# Reading a minibinder's interface with peptide-methionine (R)-S-oxide reductase

The target is peptide-methionine (R)-S-oxide reductase.

Target sequence: MAGINKSDEEWRAVLTKEQFRVLRQKGTEAPGTGEYDHHFANGVYTCAACDAPLYKSDTKFDSGCGWPAFFDAIPGAIKRNEDFSYGVIRTEIVCTNCGGHLGHVFKGESITAKYATHERHCVNSISLKFNQ

Starting binder: QVDVPKMTPREEFRFSRRQFRIARRFLRRVERLERRAGKVPEFLMLEAQMAAAETRFQLRQARLRL

Predicted starting complex, target first:
């Protein structure tokens, strides 16, 4: 079964303006401002739009970059897209269930060399909800 | 099964340096436009700043692997 499929109008009816800007319009929250930037409680981070589980708290780490960082996602939870915006090459990550924009994933970094994935998922707090 | 060849640490450093230079050049252009025009769309300034910061971080990480 395919994931959630809503029009932009339907999304605007259920999302805050800032959630819509980030999740549907691929915006980025300002660094160091997100609710979950320095958040390390035990639980699960879900998609703010569709409640799909995305990240377990035990994969969260402090990257010092100004956004929530995870070294691994729940299997099947995210989809990856090439992103060439602003002249730079990045890999966008989105919620598999609703297509909501989460942020970007980076590979080959010293800070993540110790994790089996070798990945830093750099995720907007506004794209997430936290459940204990 | 065929693996895509990984970049060497030196190749990663050069790639990351090029990415940072591109992002910083774009940010400088947005800053000049703001100074001349008095304002730019807030999203454009924010995204230009983000790309420069992200690529600078990646460059630092790539340097540490040399």
């Amino acid at each position: 079964m395919a994931g959630i499929n809503k029009s932009d109008e339907e999304w605007r009816a259920v999302l805050t303006k800032e959630q819509f800007r980030v999740l549907r319009q691929k915006g980025t929250e300002a660094p160091g401002t997100g609710e979950y930037d320095h958040h390390f409680a035990n639980g699960v981070y879900t998609c703010a739009a569709c409640d799909a589980p995305l990240y377990k708290s035990d994969t969260k780490f402090d990257s010092g970059c100004g956004w929530p960082a995870f070294f691994d996602a729940i299997p099947g939870a995210i989809k990856r897209n090439e992103d060439f915006s602003y002249g730079v090459i990045r890999t966008e990550i989105v919620c598999t269930n609703c297509g909501g924009h989460l942020g970007h994933v980076f590979k080959g970094e010293s800070i993540t060399a110790k994790y089996a994935t070798h990945e830093r998922h750099c995720v907007n707090s506004i794209s997430l909800k936290f459940n204990q | 099964q065929v693996d895509v060849p990984k970049m060497t640490p030196r190749e990663e450093f050069r790639f990351s340096r090029r990415q940072f230079r591109i992002a910083r050049r774009f940010l400088r252009r947005v800053e000049r436009l703001e100074r001349r025009a008095g304002k730019v769309p807030e999203f454009l300034m924010l995204e230009a700043q983000m790309a420069a910061a992200e690529t600078r971080f990646q460059l630092r990480q790539a340097r540490l692997r040399l």

All structures and outcomes here are computed predictions, and none is a laboratory measurement.

## Helix 2 and the target's T28 and S110 regions

The parent, meaning the best design so far, is initially the starting binder. Its E12 grazes target G108, E47 hydrogen-bonds to target T28, and Q61 hydrogen-bonds to the target backbone at S110 and I111. Is E12T/E47H/Q61N worth making?

Result: Probably not; binding is predicted to fall sharply. The mutant cannot be placed reliably on the target. Disrupted hydrogen bonds may be responsible, but no edit can be singled out.

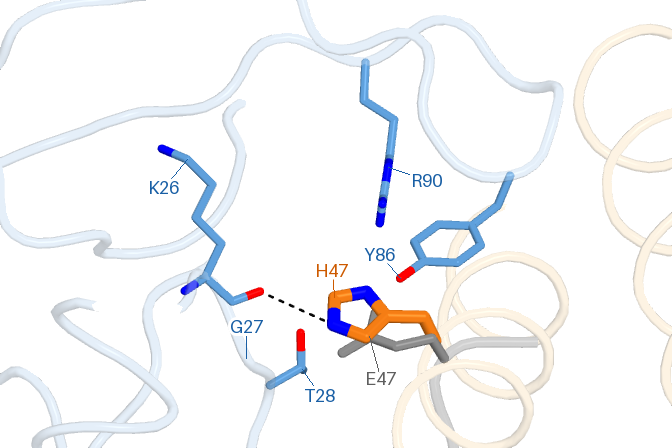
E47H near target T28, Y86 and R90, with the old side chain gray, the new one orange and target residues blue. Only one of the repeated predictions is pictured each time, with dashes for its possible hydrogen bonds; the description keeps to bonds found in a majority of the models.

Binder E42 has no stable contact, while Q61 lies against target E109 and I111. What is E42Y/Q61R likely to do to binding?

Result: Diminish it, by prediction. The pose is again uncertain. Arginine may be a poor substitute for glutamine's amide against the target backbone.

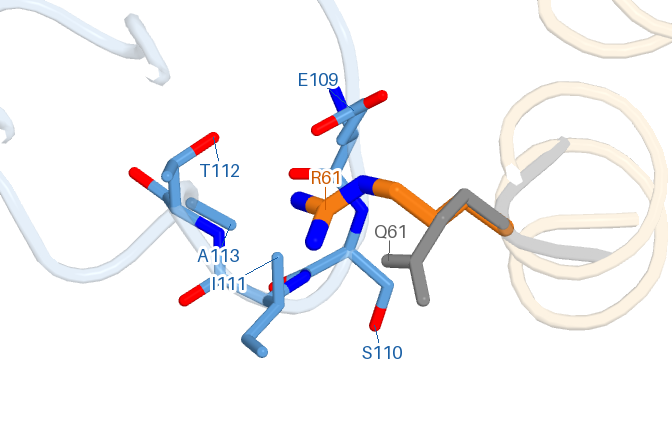
Q61R, overlaid on the parent's pose, beside target E109, S110 and I111.

Binder L46 rests on target A30, and M50 on target T28, P31 and W67. What is the call on L46Q/M50R: keep, cut or indifferent?

Result: Keep; predicted binding improves, and this mutant becomes the parent. Q46 hydrogen-bonds to target R21. R50 stays against target W67 and bonds to T28, N124 and the C122 backbone. These polar links may explain the gain, although binder E47 also trades its bonds with target T28 for a salt bridge to R90.

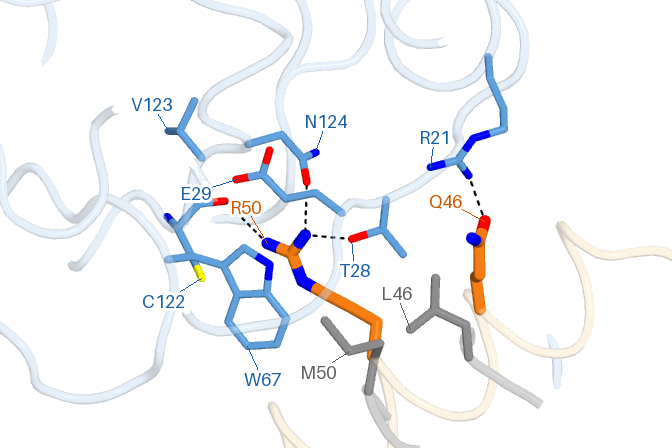
L46Q/M50R with target R21, T28, W67, C122 and N124.

Binder Q1 brushes target E82, E47 meets target Y86 and R90, and Q58 leans on target F106. Would you expect Q1I/E47W/Q58N to help the binder engage?

Result: No, it is predicted to hinder engagement. I1 finds no lasting partner, W47 spreads over target S85, Y86, V88 and R90, and N58 adds a hydrogen bond to target R120. The extra packing may not repay the loss of the E47 salt bridge and of one backbone bond from binder Q61.

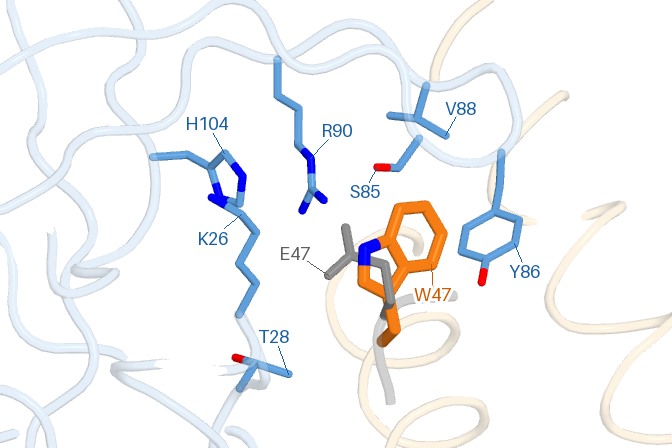
E47W among target S85, Y86, V88 and R90.

Binder P5 has no stable contact, R50 bonds to target T28, C122 and N124, and A53 touches target W67. Would P5E/R50G/A53H make binding worse or better?

Result: Better, as modelled, and all three edits carry forward. G50 gives up the arginine's bonds, but H53 fits against target P31 and W67 and bonds to the C65 backbone. E5 reaches target K107, and binder E47 returns from target R90 to T28. Together these contacts plausibly outweigh the loss.

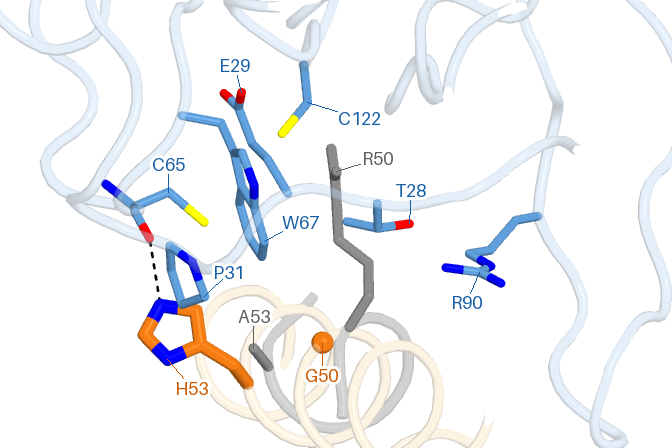
R50G/A53H with target T28, P31, C65 and W67.

## The target's Y86–I89 loop and the surface around W67 and F106

Binder F15 and Q19 both lie against target I89, and Q19 hydrogen-bonds to its backbone. Is F15W/Q19L worth trying?

Result: Probably not; a large drop in binding is predicted, with no dependable pose. Leucine's side chain cannot make the hydrogen bond, and tryptophan may be too bulky here.

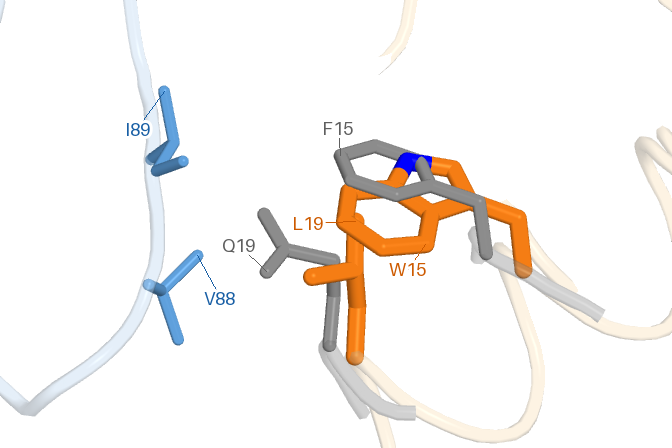
F15W/Q19L beside target V88 and I89.

Binder F15 covers target I89, while E47 touches target G27 and Y86 and bonds to both the side chain and backbone of T28. What is F15V/E47Q likely to do?

Result: It is predicted to diminish binding greatly. No reliable pose emerges, so any reason is tentative: valine offers less packing surface, and glutamine lacks the charge that may strengthen the bonds to target T28.

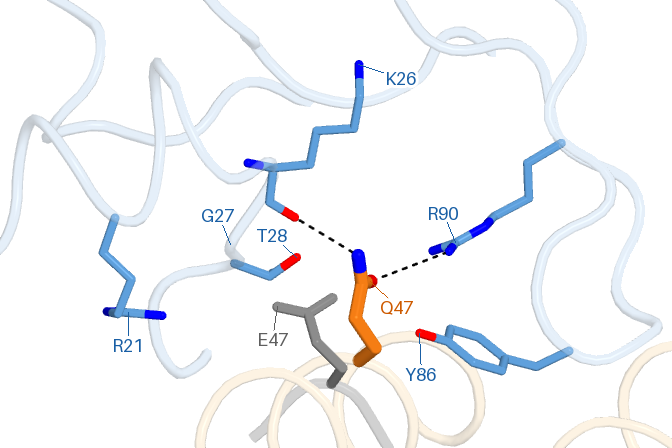
E47Q near target G27, T28, Y86 and R90.

Binder Q58 sits against target F106. Keep, cut or stay indifferent to Q58M?

Result: Cut; computed binding worsens. M58 still touches target F106, so the contacts do not explain the loss. A polar side chain may better suit the nearby charges of target E109 and R120.

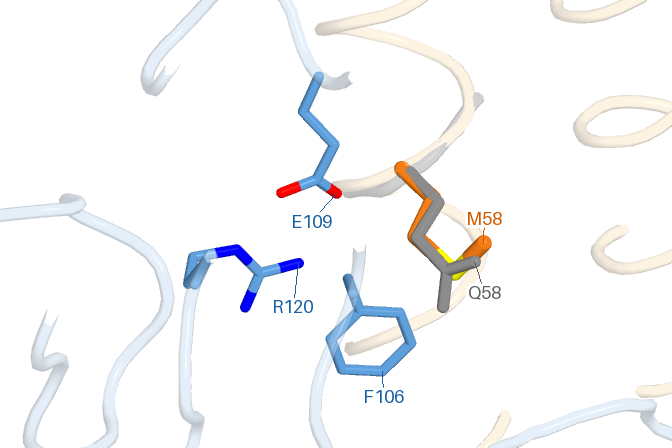
Q58M with target F106, E109 and R120.

Binder H53 contacts target P31 and W67 and bonds to the C65 backbone. Would you expect H53Q to help?

Result: No, predicted engagement seems unaffected, and the parent keeps H53. Q53 makes the same contacts, suggesting that packing plus a hydrogen bond matters more here than a ring.

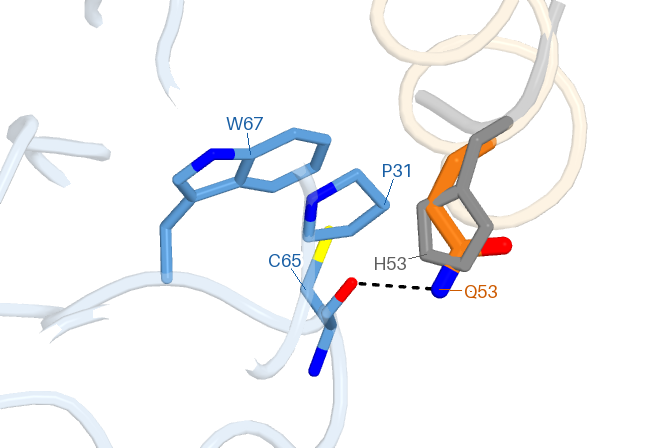
H53Q against target P31, C65 and W67.

Binder Q46 hydrogen-bonds to target R21, and G50 only skims target W67. Would Q46N/G50Q make binding worse or better?

Result: Far worse, by prediction. The shorter N46 hardly reaches target R21. Q50 bonds to target T28 and touches W67, while binder E47 loses its bond to the T28 backbone. The lost hydrogen bonds may matter, but size at position 50 is not a sufficient explanation, since arginine was accommodated earlier.

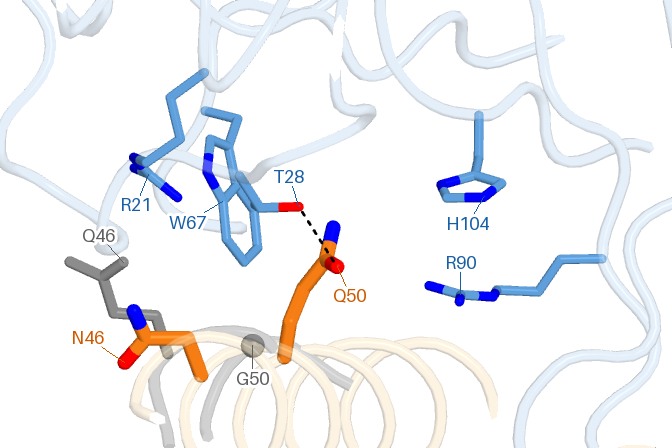
Q46N/G50Q with target R21, T28 and W67.

Binder Q1 grazes target E82, E54 forms a salt bridge with target R90, and Q61 touches target E109 and bonds to the I111 backbone. Is Q1G/E54N/Q61T worth it?

Result: Probably not; binding is predicted to fall. The G1 backbone bonds to target E82, but N54 loses the salt bridge while staying on target W67 and F106, and T61 scarcely reaches target I111. Lost charge and lost reach are both plausible causes.

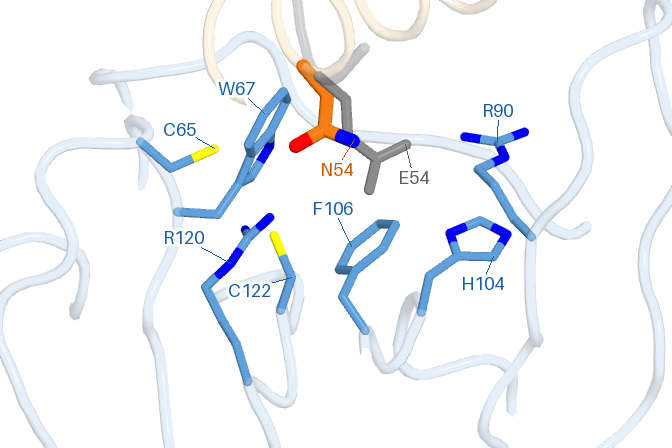
E54N among target W67, R90, F106 and R120.

Binder A51 makes only glancing contact with target R90. What is A51L likely to do to binding?

Result: Enhance it, according to the prediction, and L51 joins the parent. Leucine nestles against target Y86, V88 and R90, and binder I22 now meets V88 too. Binder Q46 shifts from target R21 to T28 and A30. This lone edit earns the credit, probably by filling space that alanine leaves open.

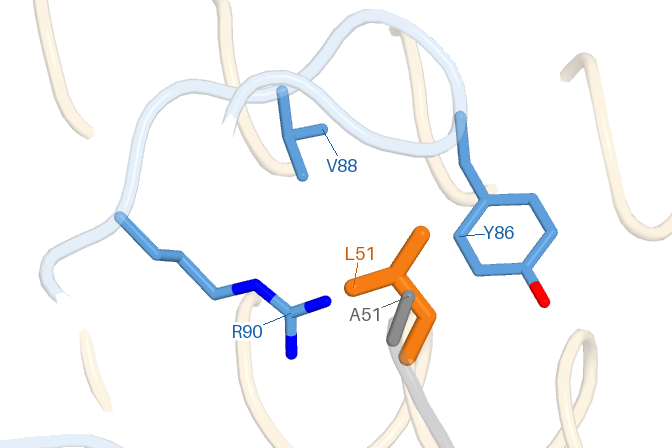
A51L against target Y86, V88 and R90.

Binder I22 lies over target G87 and V88, and F43 brushes target R21. What is the call on I22V/F43Y: keep, cut or indifferent?

Result: Indifferent; predicted binding is flat, and the parent stands. V22 preserves the packing and Y43 remains peripheral, so neither the lost carbon nor the added hydroxyl seems important.

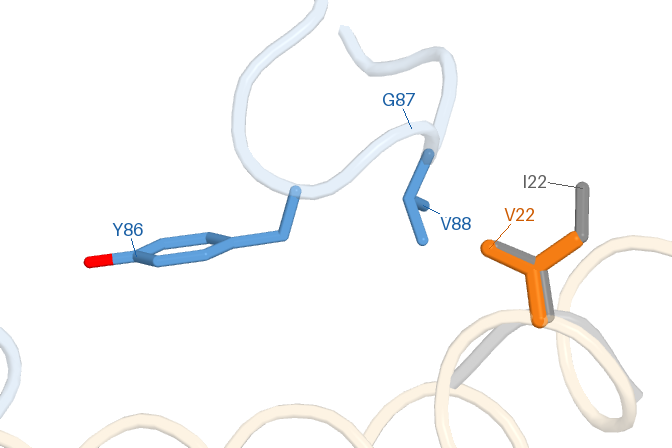
I22V beside target Y86, G87 and V88.

## The target's K107–R120 stretch and the Y86, A30 and C65 loops

Binder I22 rests on target G87 and V88, and F57 on target C65 and R120. Would you expect I22L/F57D to help?

Result: No, it is expected to hinder engagement severely. L22 nearly loses contact, and D57 keeps target C65 but loses R120 despite their opposite charges. Target R120 may prefer a broad ring to a short carboxylate at this spot, though I22L could share the blame.

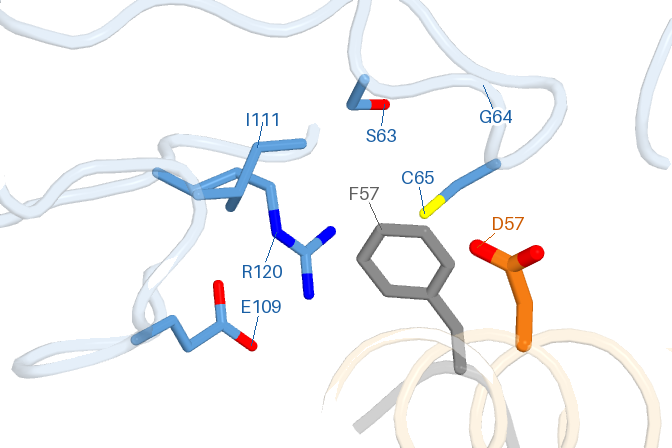
F57D near target S63, C65 and R120.

Binder E5 touches target K107, F15 covers target I89, and Q61 bonds to the target backbone at S110 and I111. Would E5K/F15Y/Q61E make binding worse or better?

Result: Worse, as computed. E61 preserves the glutamine's contacts, but K5 leaves target K107, perhaps through charge repulsion, and Y15 only skims target I89. That points toward positions 5 and 15 without clearing Q61E.

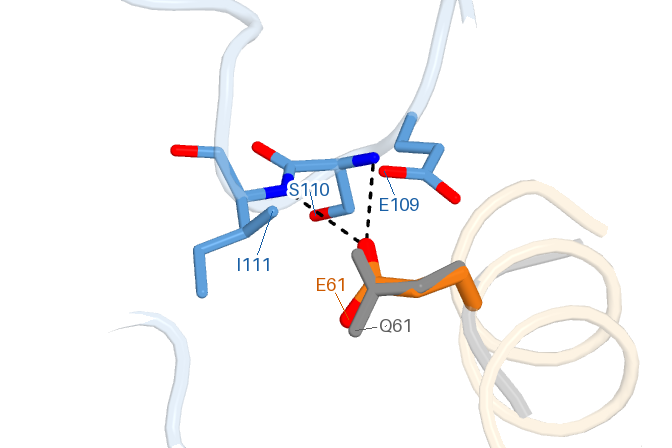
Q61E with target E109, S110 and I111.

Binder L51 is tucked against target Y86, V88 and R90. Is L51Q worth making?

Result: Probably not; binding is predicted to fall steeply. Q51 touches the same residues, which suggests that filling the space is not enough. A polar amide is probably costly to bury against an aromatic ring, a valine and the hydrocarbon part of an arginine.

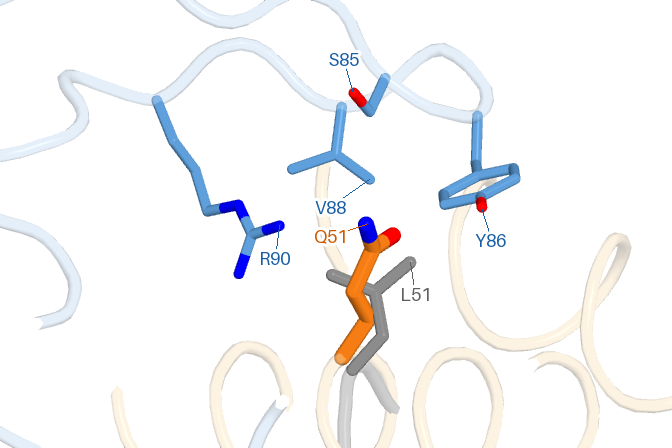
L51Q among target Y86, V88 and R90.

Binder E12 grazes target G108, while Q46 touches target A30 and bonds to the T28 backbone. What is E12F/Q46L likely to do?

Result: It is predicted to enhance binding, and the mutant becomes the parent. F12 settles on target G108, and the restored L46 keeps target A30 without the hydrogen bond. Binder Q58 moves from target F106 to bond with E109. Nonpolar side chains may suit these small glycine and alanine surfaces, but the two edits' contributions cannot be separated.

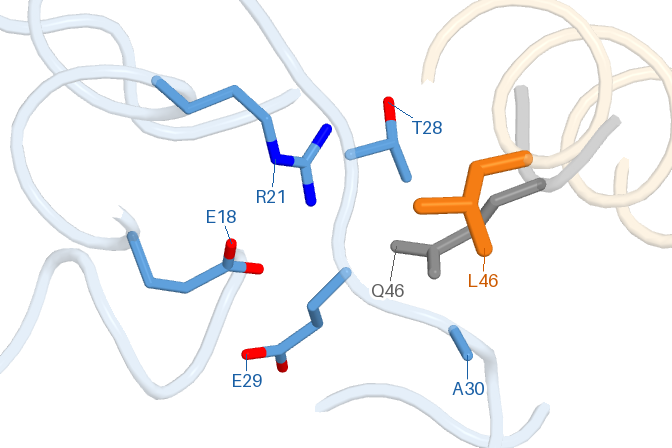
Q46L near target R21, T28 and A30.

Binder E5 touches target K107, H53 bonds to the target C65 backbone, and E54 now forms its salt bridge with target R120. Keep, cut or stay indifferent to E5D/H53F/E54N?

Result: Cut; modelled binding worsens. D5 gains a salt bridge to target K107, but F53 packs without the backbone bond, and N54 holds target R120 by a hydrogen bond in place of the salt bridge. Those losses probably outweigh the gain.

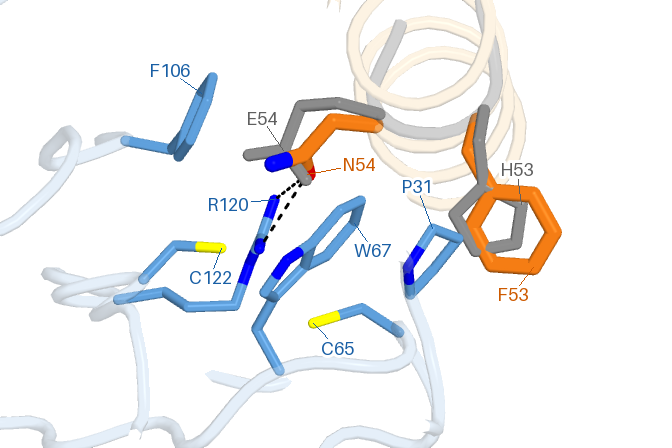
H53F/E54N with target P31, C65, W67 and R120.

## The whole interface

The best design overall carries P5E/E12F/M50G/A51L/A53H and is predicted to bind far better than the start, with a confidently modelled interface.

Final binder: QVDVEKMTPREFFRFSRRQFRIARRFLRRVERLERRAGKVPEFLMLEAQGLAHETRFQLRQARLRL

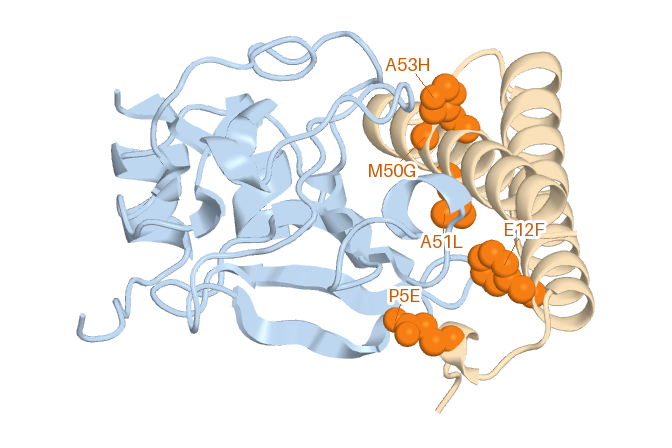
The final complex, with the target pale blue, the binder pale orange and side chains that differ from the start as orange spheres.

The predictions favor nonpolar cover for the target's Y86–R90 stretch. Binder L51 has the clearest support, outranking both alanine and glutamine in single edits, and F15, I22 and F26 line the same stretch. Elsewhere, binder F57 lies on target C65 and R120, F12 on target G108, and L46 on target A30.

They also favor polar side chains that reach the target backbone: binder Q19 to target I89, E47 to target T28, histidine or glutamine at 53 to target C65, and Q61 to target S110 and I111. Binder E54 supplies a negative charge for a target arginine, and position 50 can be as small as glycine when H53 is present.

The edits most clearly disfavored on the binder are L51Q and Q58M. Every mutant that replaces F15, Q19, E47, E54, F57 or Q61 also has weaker predicted binding. Those edits always come with others, so their individual costs are uncertain, but the predictions favor leaving these residues in place.